Reading a nanobody interface with a DUF4242 protein

The surface this nanobody covers is made of two helical stretches and nearby loops, with hydrophobic side chains lying among charged and polar ones. It belongs to the target, a bacterial DUF4242 domain-containing protein.

Target sequence: MPKYLIEREIPGAGKLTAEELRGISQQSCSVLNRLGPGIQWIQSYVTGDKVYCVYIAPNEALIRQHAEEGGFPANRISEVTAVIDPATAG

Starting nanobody: EVQLVESGGGLVQPGGSLRLSCAASGFNFFVSYLSWVRQAPGKGLEWVATIMPLGVGTDYVDSVKGRFTISRDNAKKSLYLQMNSLRAEDTAVYYCAKVKYIGGRLYIEYRGQGTLVTVSS

Co-folded model of the target and the binder:
Amino acid sequence: MPKYLIEREIPGAGKLTAEELRGISQQSCSVLNRLGPGIQWIQSYVTGDKVYCVYIAPNEALIRQHAEEGGFPANRISEVTAVIDPATAG
Amino acid sequence: EVQLVESGGGLVQPGGSLRLSCAASGFNFFVSYLSWVRQAPGKGLEWVATIMPLGVGTDYVDSVKGRFTISRDNAKKSLYLQMNSLRAEDTAVYYCAKVKYIGGRLYIEYRGQGTLVTVSS
Repeated sequence: MPKYLIEREIPGAGKLTAEELRGISQQSCSVLNRLGPGIQWIQSYVTGDKVYCVYIAPNEALIRQHAEEGGFPANRISEVTAVIDPATAG
Repeated sequence: EVQLVESGGGLVQPGGSLRLSCAASGFNFFVSYLSWVRQAPGKGLEWVATIMPLGVGTDYVDSVKGRFTISRDNAKKSLYLQMNSLRAEDTAVYYCAKVKYIGGRLYIEYRGQGTLVTVSS
């Protein structure tokens, strides 16, 4: 199952409160429950004006459907071909 | 309980302006798609404008582009419609609506009771 990185331009994302982030997360989960187990949200990184999300899904179309139904931008969707970390250096 | 309460309607002359407000409660306002829809006398519902959650965009029916502006204030849980250059054909009851976007279409989940706008000389 492919892994995707989604870039979401959300002005002021880094100033979202814990309550706002909880609400965003609940909205995402509600859409995921409707779409079924084929799409999995792994985690998201919230920065100043952009959120980076990691998903596992069968195709990009399902990523875009989740975004549209949840009201999230999906400005760029990239298939992850490799994950590296210090252990990769041997 | 979901509540949507519109206000700000009234009688205005052509070319005039009005600002509609909608006070929302009972749902997570910040992550919701919100719309204004209207119903002219003897007509069906017409979609007017939608504002996306998270400040990411707006969309309008062509007949109001450049004249109407939809906005939201998440802290006050309020939706607004600024209506400028009003025309007689804008006469309608205006409804604030919480909507869902499913399969490429918007669906009204809840709407308020409406506020009447009359544009007449």

All structures and effects on binding here are computed, not measured. Residues are numbered sequentially along each chain, without an antibody numbering scheme.

In the binder's CDR1, F30 rests against target L16, E20 and I24, V31 meets I24 and Q27, and Y33 reaches E68 and G71. In CDR2, binder P53 touches target G71, L54 meets I10, I24 and F72, and V56 lies against P73. In CDR3, binder Y101, I102 and G103 contact target E68, R34 and E69, respectively. Every change is to the binder, and each mutant is made from the running best, initially this starting design.

Is F30Y+V31M+Y33N predicted to bind better than the running best?

Result: No, it is predicted to be a far poorer binder. These changes replace the CDR1 side chains facing target L16, E20, I24, Q27, E68 and G71 all at once. The mutant cannot be placed reliably on the target, so its contacts cannot show which change does the harm.

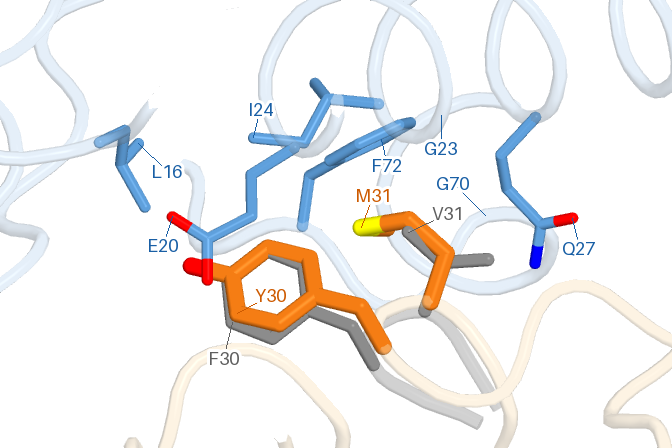
V31M and F30Y near target L16, E20, I24 and Q27, with old side chains in gray, new ones in orange and target residues in blue. These views use one predicted model apiece and draw its polar contacts as dashes; some don't hold up in repeat predictions, and the text doesn't count them.

How would you characterise the predicted effect of G55T?

Result: Essentially unchanged binding is predicted, and glycine stays. Threonine gives this CDR2 position a contact with target P73, but binder V56 loses P73 and binder L54 loses target I10. The gain and the losses may cancel.

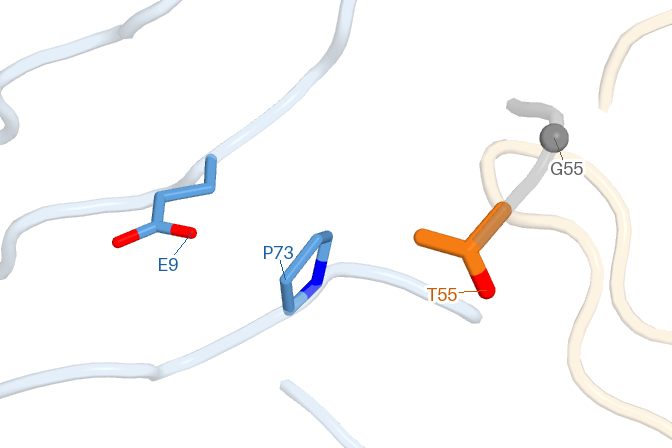
G55T beside target E9 and P73.

Which tag fits the prediction for Y33L: better, worse or tie?

Result: Worse. Tyrosine hydrogen-bonds to the backbone of target E68 and lies against G71, whereas the leucine mutant has no dependable modelled placement. A branched side chain may be a poor substitute for a flat ring over the backbone that a glycine leaves exposed.

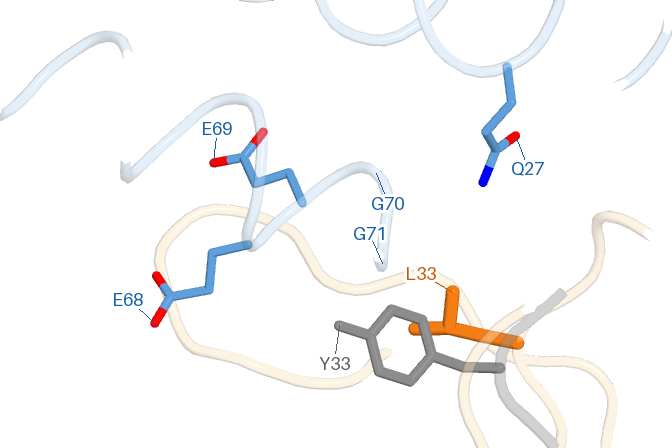
Y33L with target Q27 and E68 to G71.

Is Y33F+Y101L expected to bind better than, worse than or the same as the running best?

Result: Better in the prediction, and both changes are carried forward. Without the hydroxyl, binder F33 gives up the hydrogen bond to target E68 and lies along E69, G70 and G71. Binder L101 keeps the contact with target E68, while L54 loses target I10. Broader ring contact may outweigh the hydrogen bond, although neither change is tested alone.

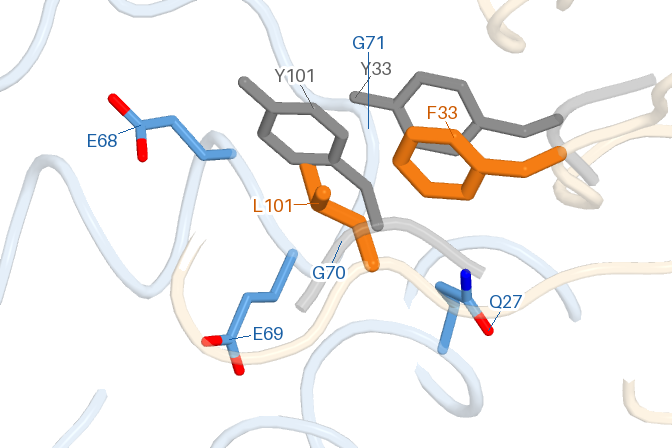
Y33F and Y101L with target Q27 and E68 to G71.

Does L54F+G103R+L106Y make a better predicted binder than the running best?

Result: Yes, it is the better predicted binder and becomes the running best. In CDR2, L54 had been left resting only on target F72, and phenylalanine reaches I10, I24, F72 and P73. In CDR3, R103 keeps the backbone hydrogen bond to target E69, and position 106 makes no lasting contact before or after. Binder V56 loses target F72, and L101 loses target E68. Fuller coverage of the hydrophobic patch is a plausible explanation, but the gain belongs to the changes as a group.

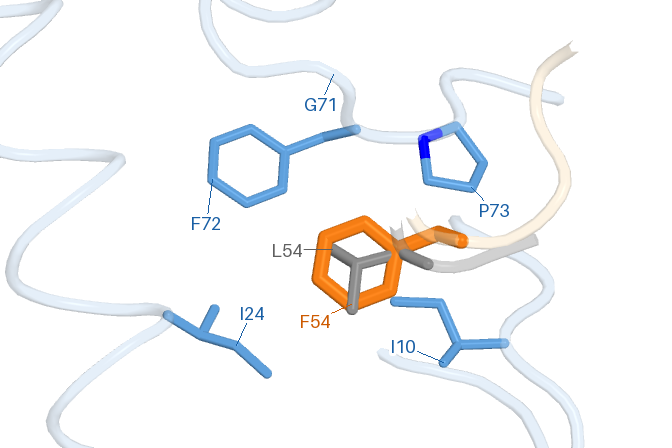
L54F among target I10, I24, F72 and P73.

What happens to modelled binding with V31A+P53A+F54Y?

Result: Modelled binding is greatly impaired. The alanines trim side chains that touched target I24, Q27 and G71, and tyrosine adds a polar hydroxyl to the ring that occupied the hydrophobic patch. Losing proline may also loosen CDR2. With no trustworthy structure for this mutant, these remain possibilities.

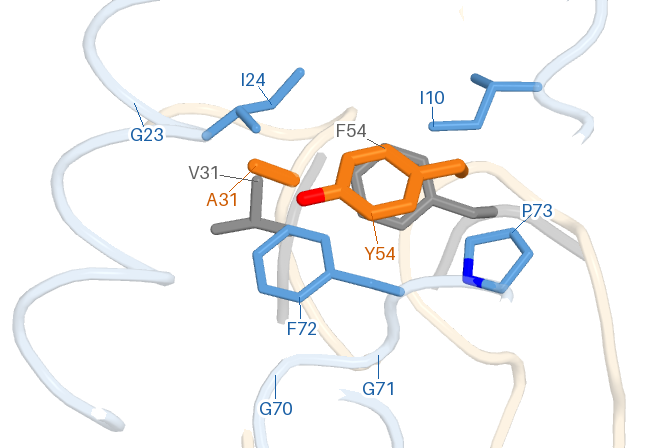
F54Y and V31A near target I10, I24, G71 and F72.

Should the prediction for F33R+I102D be tagged better, worse or tie?

Result: Worse, by a large margin. Binder R33 trades the ring's contact with target E69 to G71 for hydrogen bonds to the backbone of E68 and E69. Binder D102 forms a salt bridge with target R34, which isoleucine had leaned against, but brings its negative charge close to E69. Binder F54 and L101 pick up target G71 and E68, respectively. The new interactions apparently cannot repay the lost nonpolar contact and the charge repulsion.

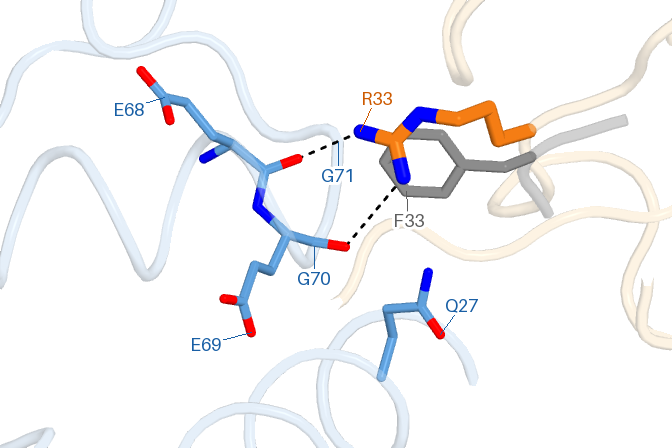
F33R with target Q27 and E68 to G71.

Is predicted binding better, worse or the same with L101E?

Result: Worse in the prediction. This CDR3 leucine only grazes target R34, E68 and E69. Glutamate makes firmer contact with E68, but that places two negative charges together, and their repulsion probably accounts for the loss.

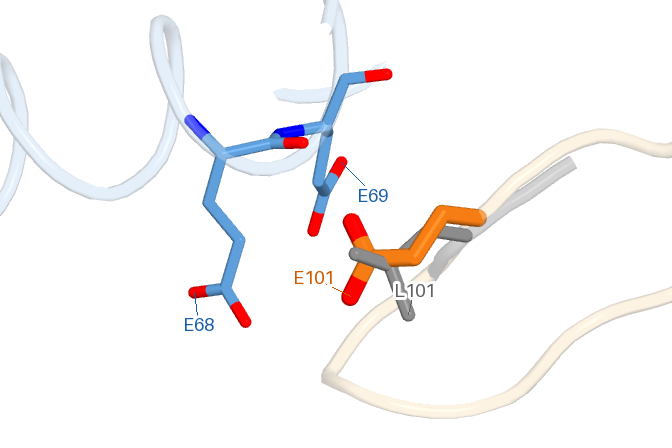
L101E beside target E68 and E69.

Would N28T+M52R be expected to bind better than the running best?

Result: Yes, better binding is expected, and both changes are kept. In CDR1, T28 settles against target G23, which asparagine only brushed. In CDR2, R52 just reaches target E68, where methionine had no consistent contact, and binder L101 regains its contact with E68. Closer fit and a positive charge near an acidic stretch could each help, and this mutant does not separate them.

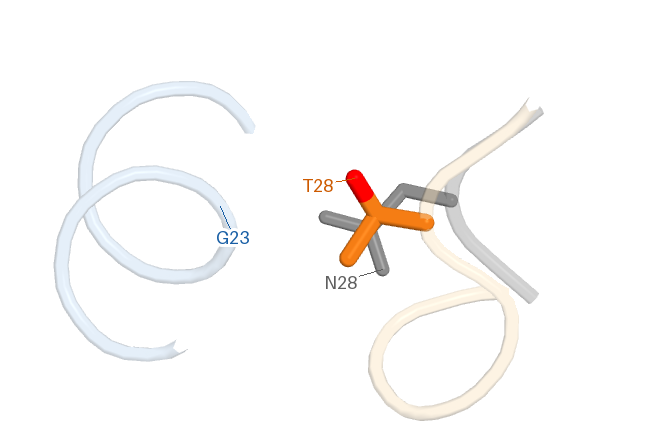
N28T beside target G23.

How does computed binding respond to F30K+R103H?

Result: Computed binding is impaired. Binder K30 makes a salt bridge with target E20 in place of the ring's contacts across L16, E20 and I24. H103 preserves the backbone hydrogen bond to target E69. The lost hydrophobic cover is the more visible explanation, though removing arginine's charge may also matter.

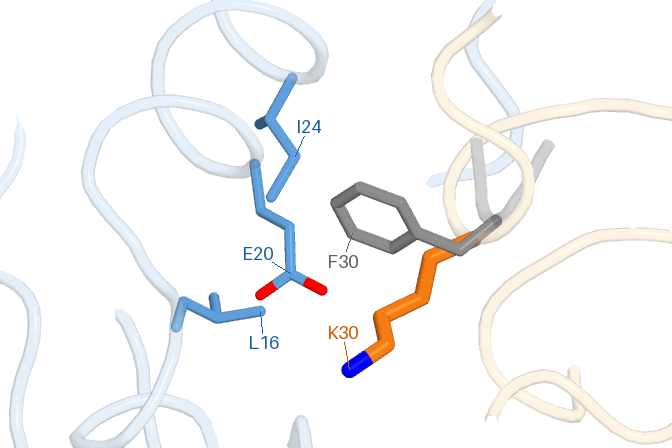
F30K with target L16, E20 and I24.

Better, worse or tie: what is the prediction for F33P+T58I?

Result: Much worse. Proline abandons target E69 to G71 and only skims Q27, while binder V31 loses its backbone hydrogen bond to Q27. Position 58 in CDR2 has no stable contact in either form. The pattern suggests that proline both removes a useful ring and distorts CDR1.

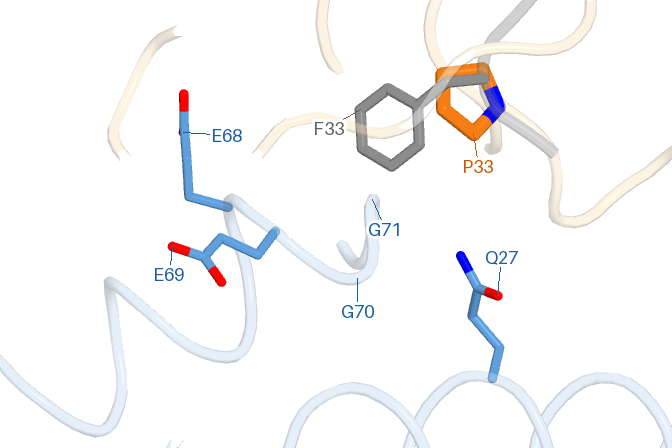
F33P with target Q27 and E68 to G71.

Is F30L+F54Y modelled as better than, worse than or the same as the running best?

Result: Worse. Binder L30 loses target I24 and scarcely reaches L16 and E20. Binder Y54 retains target I10 and P73 but loses I24 and F72, and V56 also comes off P73. New contacts from binder V31 to target G23 and from R52 to the E68 backbone do not compensate. Both changes reduce hydrophobic contact, so either could contribute.

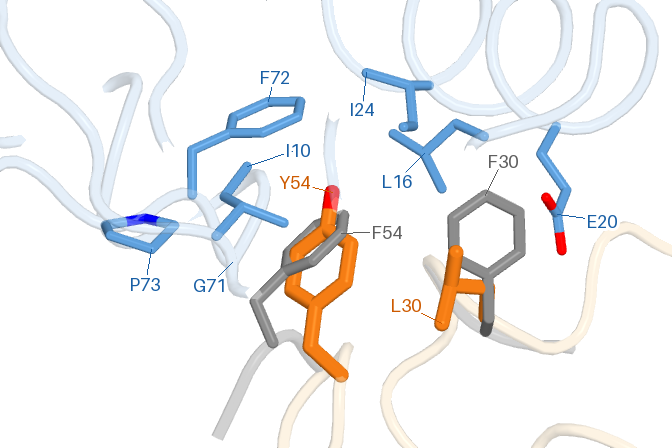
F54Y and F30L around target I10, L16, I24 and F72.

Is V31Y+I102M a better predicted binder than the running best?

Result: No, its predicted binding is far poorer. Binder Y31 keeps valine's contacts with target I24 and Q27, including the backbone hydrogen bond, and adds G23. M102 still lies against target R34, and binder K100 is no longer close to that like charge. The contacts do not explain this result.

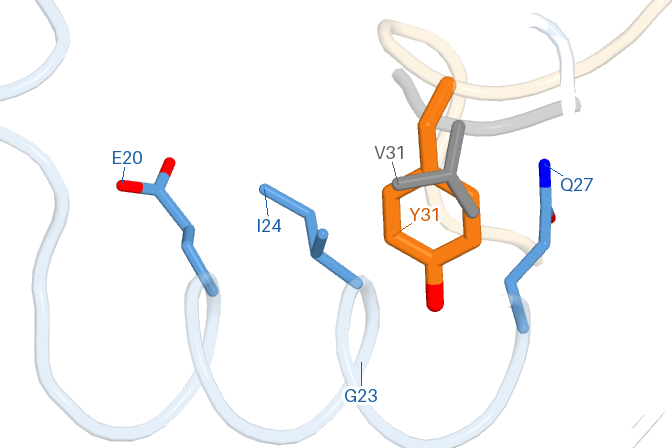
V31Y near target G23, I24 and Q27.

What binding outcome is expected from F54V+I102Y?

Result: Severely impaired binding is expected. Binder V54 gives up target I10, I24, F72 and P73 for a glancing touch on G71, and V56 loses P73. Binder Y102 contacts target E69 instead of R34. Valine seems too short to span the hydrophobic patch, although the CDR3 change may share the blame.

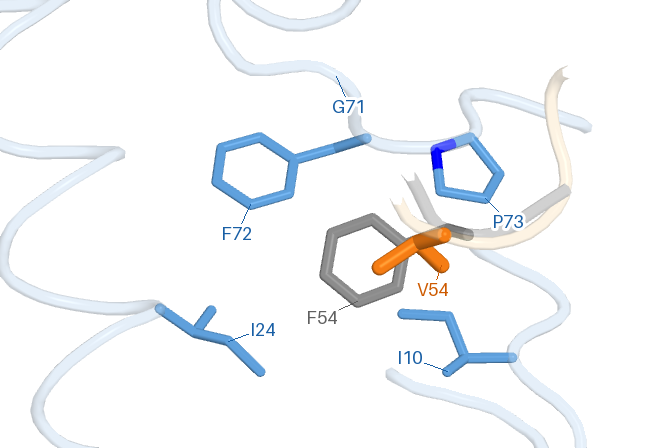
F54V among target I10, I24, G71, F72 and P73.

On the present running best, is G55T predicted to be better, worse or a tie?

Result: About a tie, so glycine stays again. Threonine comes lightly against target P73, where glycine made no regular contact, and binder V56 loses P73. In both backgrounds, the change seems to rearrange local contacts with little net effect.

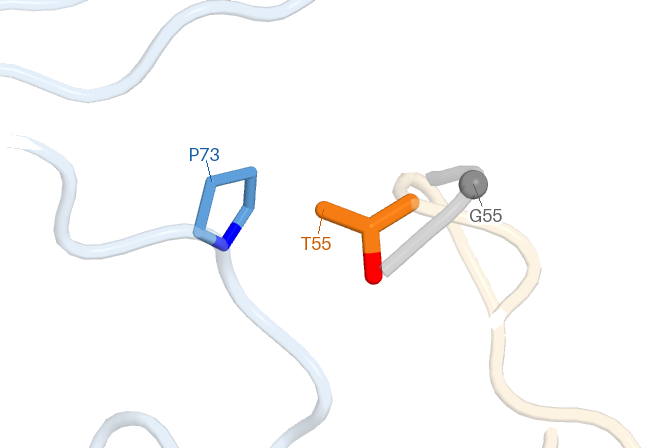
G55T beside target P73.

Does F33M leave predicted binding better, worse or the same?

Result: Worse in the prediction. Methionine keeps target E69 and G70 but loses G71, even as binder R52 gains a hydrogen bond to the E68 backbone. Together with Y33L, this single change suggests that the site favors a flat aromatic ring over other hydrophobic shapes.

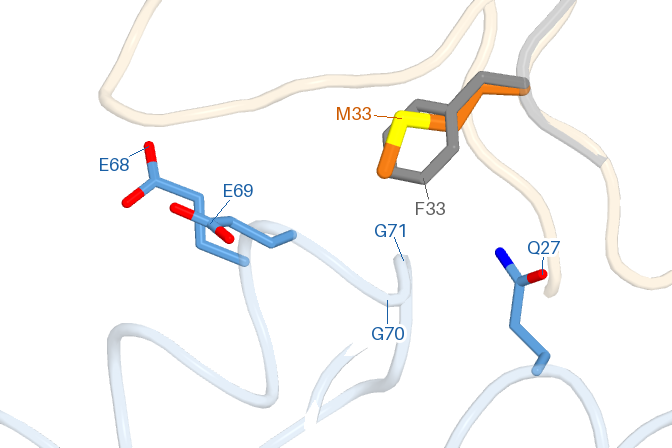
F33M with target Q27 and E68 to G71.

Is V56G computed to bind better than the running best?

Result: Yes, it is computed to be the better binder, and the change is kept. Valine touched target P73, while glycine has no persistent contact, so the contacts do not account for the gain. One possibility is that glycine lets the CDR2 backbone adopt a more comfortable shape.

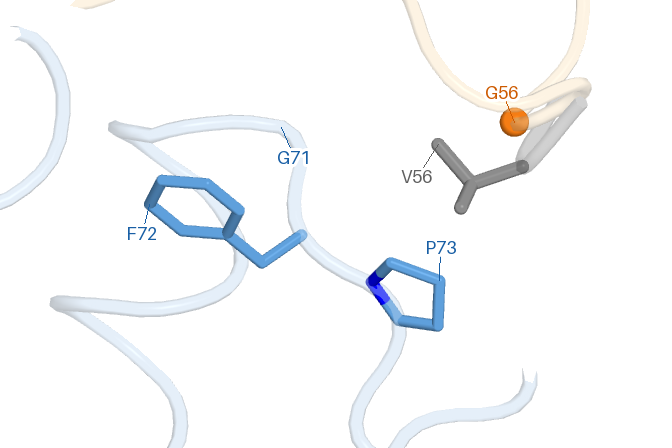
V56G near target G71, F72 and P73.

How would you describe the modelled outcome of F33Y+R103V?

Result: Modelled binding is impaired. Binder Y33 recovers the hydrogen bond to the backbone of target E68 and keeps G71, but loses E69 and G70. V103 retains its backbone hydrogen bond to target E69 while dropping a positive charge. This agrees with a preference for phenylalanine at position 33, without isolating it.

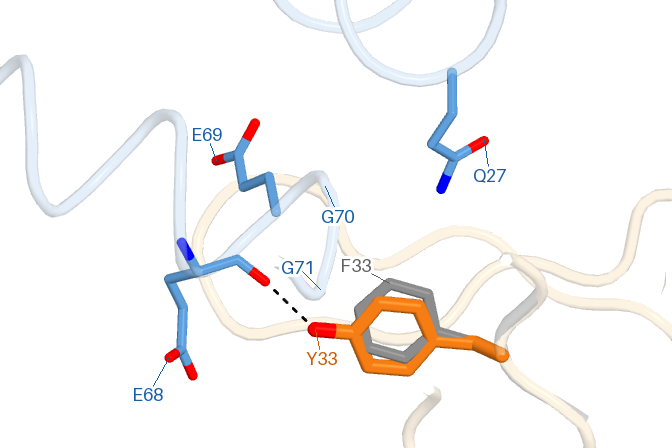
F33Y with target Q27 and E68 to G71.

The best design overall carries N28T+Y33F+M52R+L54F+V56G+Y101L+G103R+L106Y. It is predicted to bind far better than the starting nanobody, and its interface is modelled with confidence.

Final sequence: EVQLVESGGGLVQPGGSLRLSCAASGFTFFVSFLSWVRQAPGKGLEWVATIRPFGGGTDYVDSVKGRFTISRDNAKKSLYLQMNSLRAEDTAVYYCAKVKLIRGRYYIEYRGQGTLVTVSS

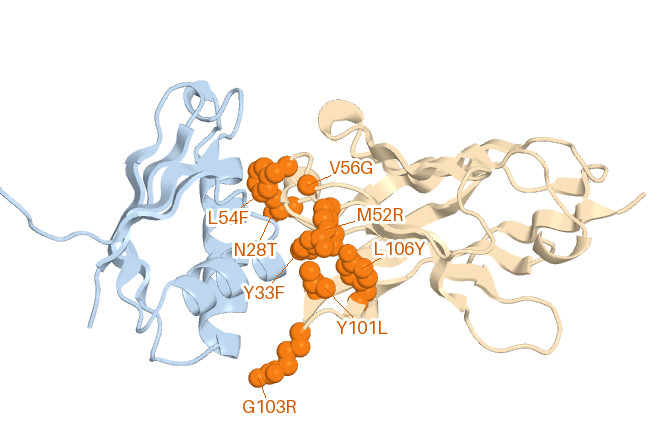
The whole final complex, with the target in pale blue, the binder in pale orange and side chains that differ from the start as orange spheres.

The predictions favor a binder that lays phenylalanine rings on this target: F30 across target L16, E20 and I24, F33 along target E69 to G71, and F54 over target I10, I24, F72 and P73. Compact binder residues surround them, with T28 at target G23, V31 at I24 and Q27, and P53 at G71. In CDR3, the favored design sets nonpolar L101 against target E68 and E69, and I102 against R34. The backbones of binder positions 31 and 103 hydrogen-bond to target Q27 and E69, and the latter bond survives every side chain tried at 103. Glycine is preferred to valine at binder position 56. Arginines at 52 and 103 may suit the acidic stretch, though they, like Y106, arrive only alongside other changes.

The predictions disfavor a nonaromatic residue at binder position 33 and a negative charge at 101, beside target E68. On the less direct evidence of combined changes, they also disfavor smaller or more polar replacements for F30 and F54, and the substitutions tried at V31 and I102. In these mutants, a new salt bridge does not make up for the nonpolar contact given up with it.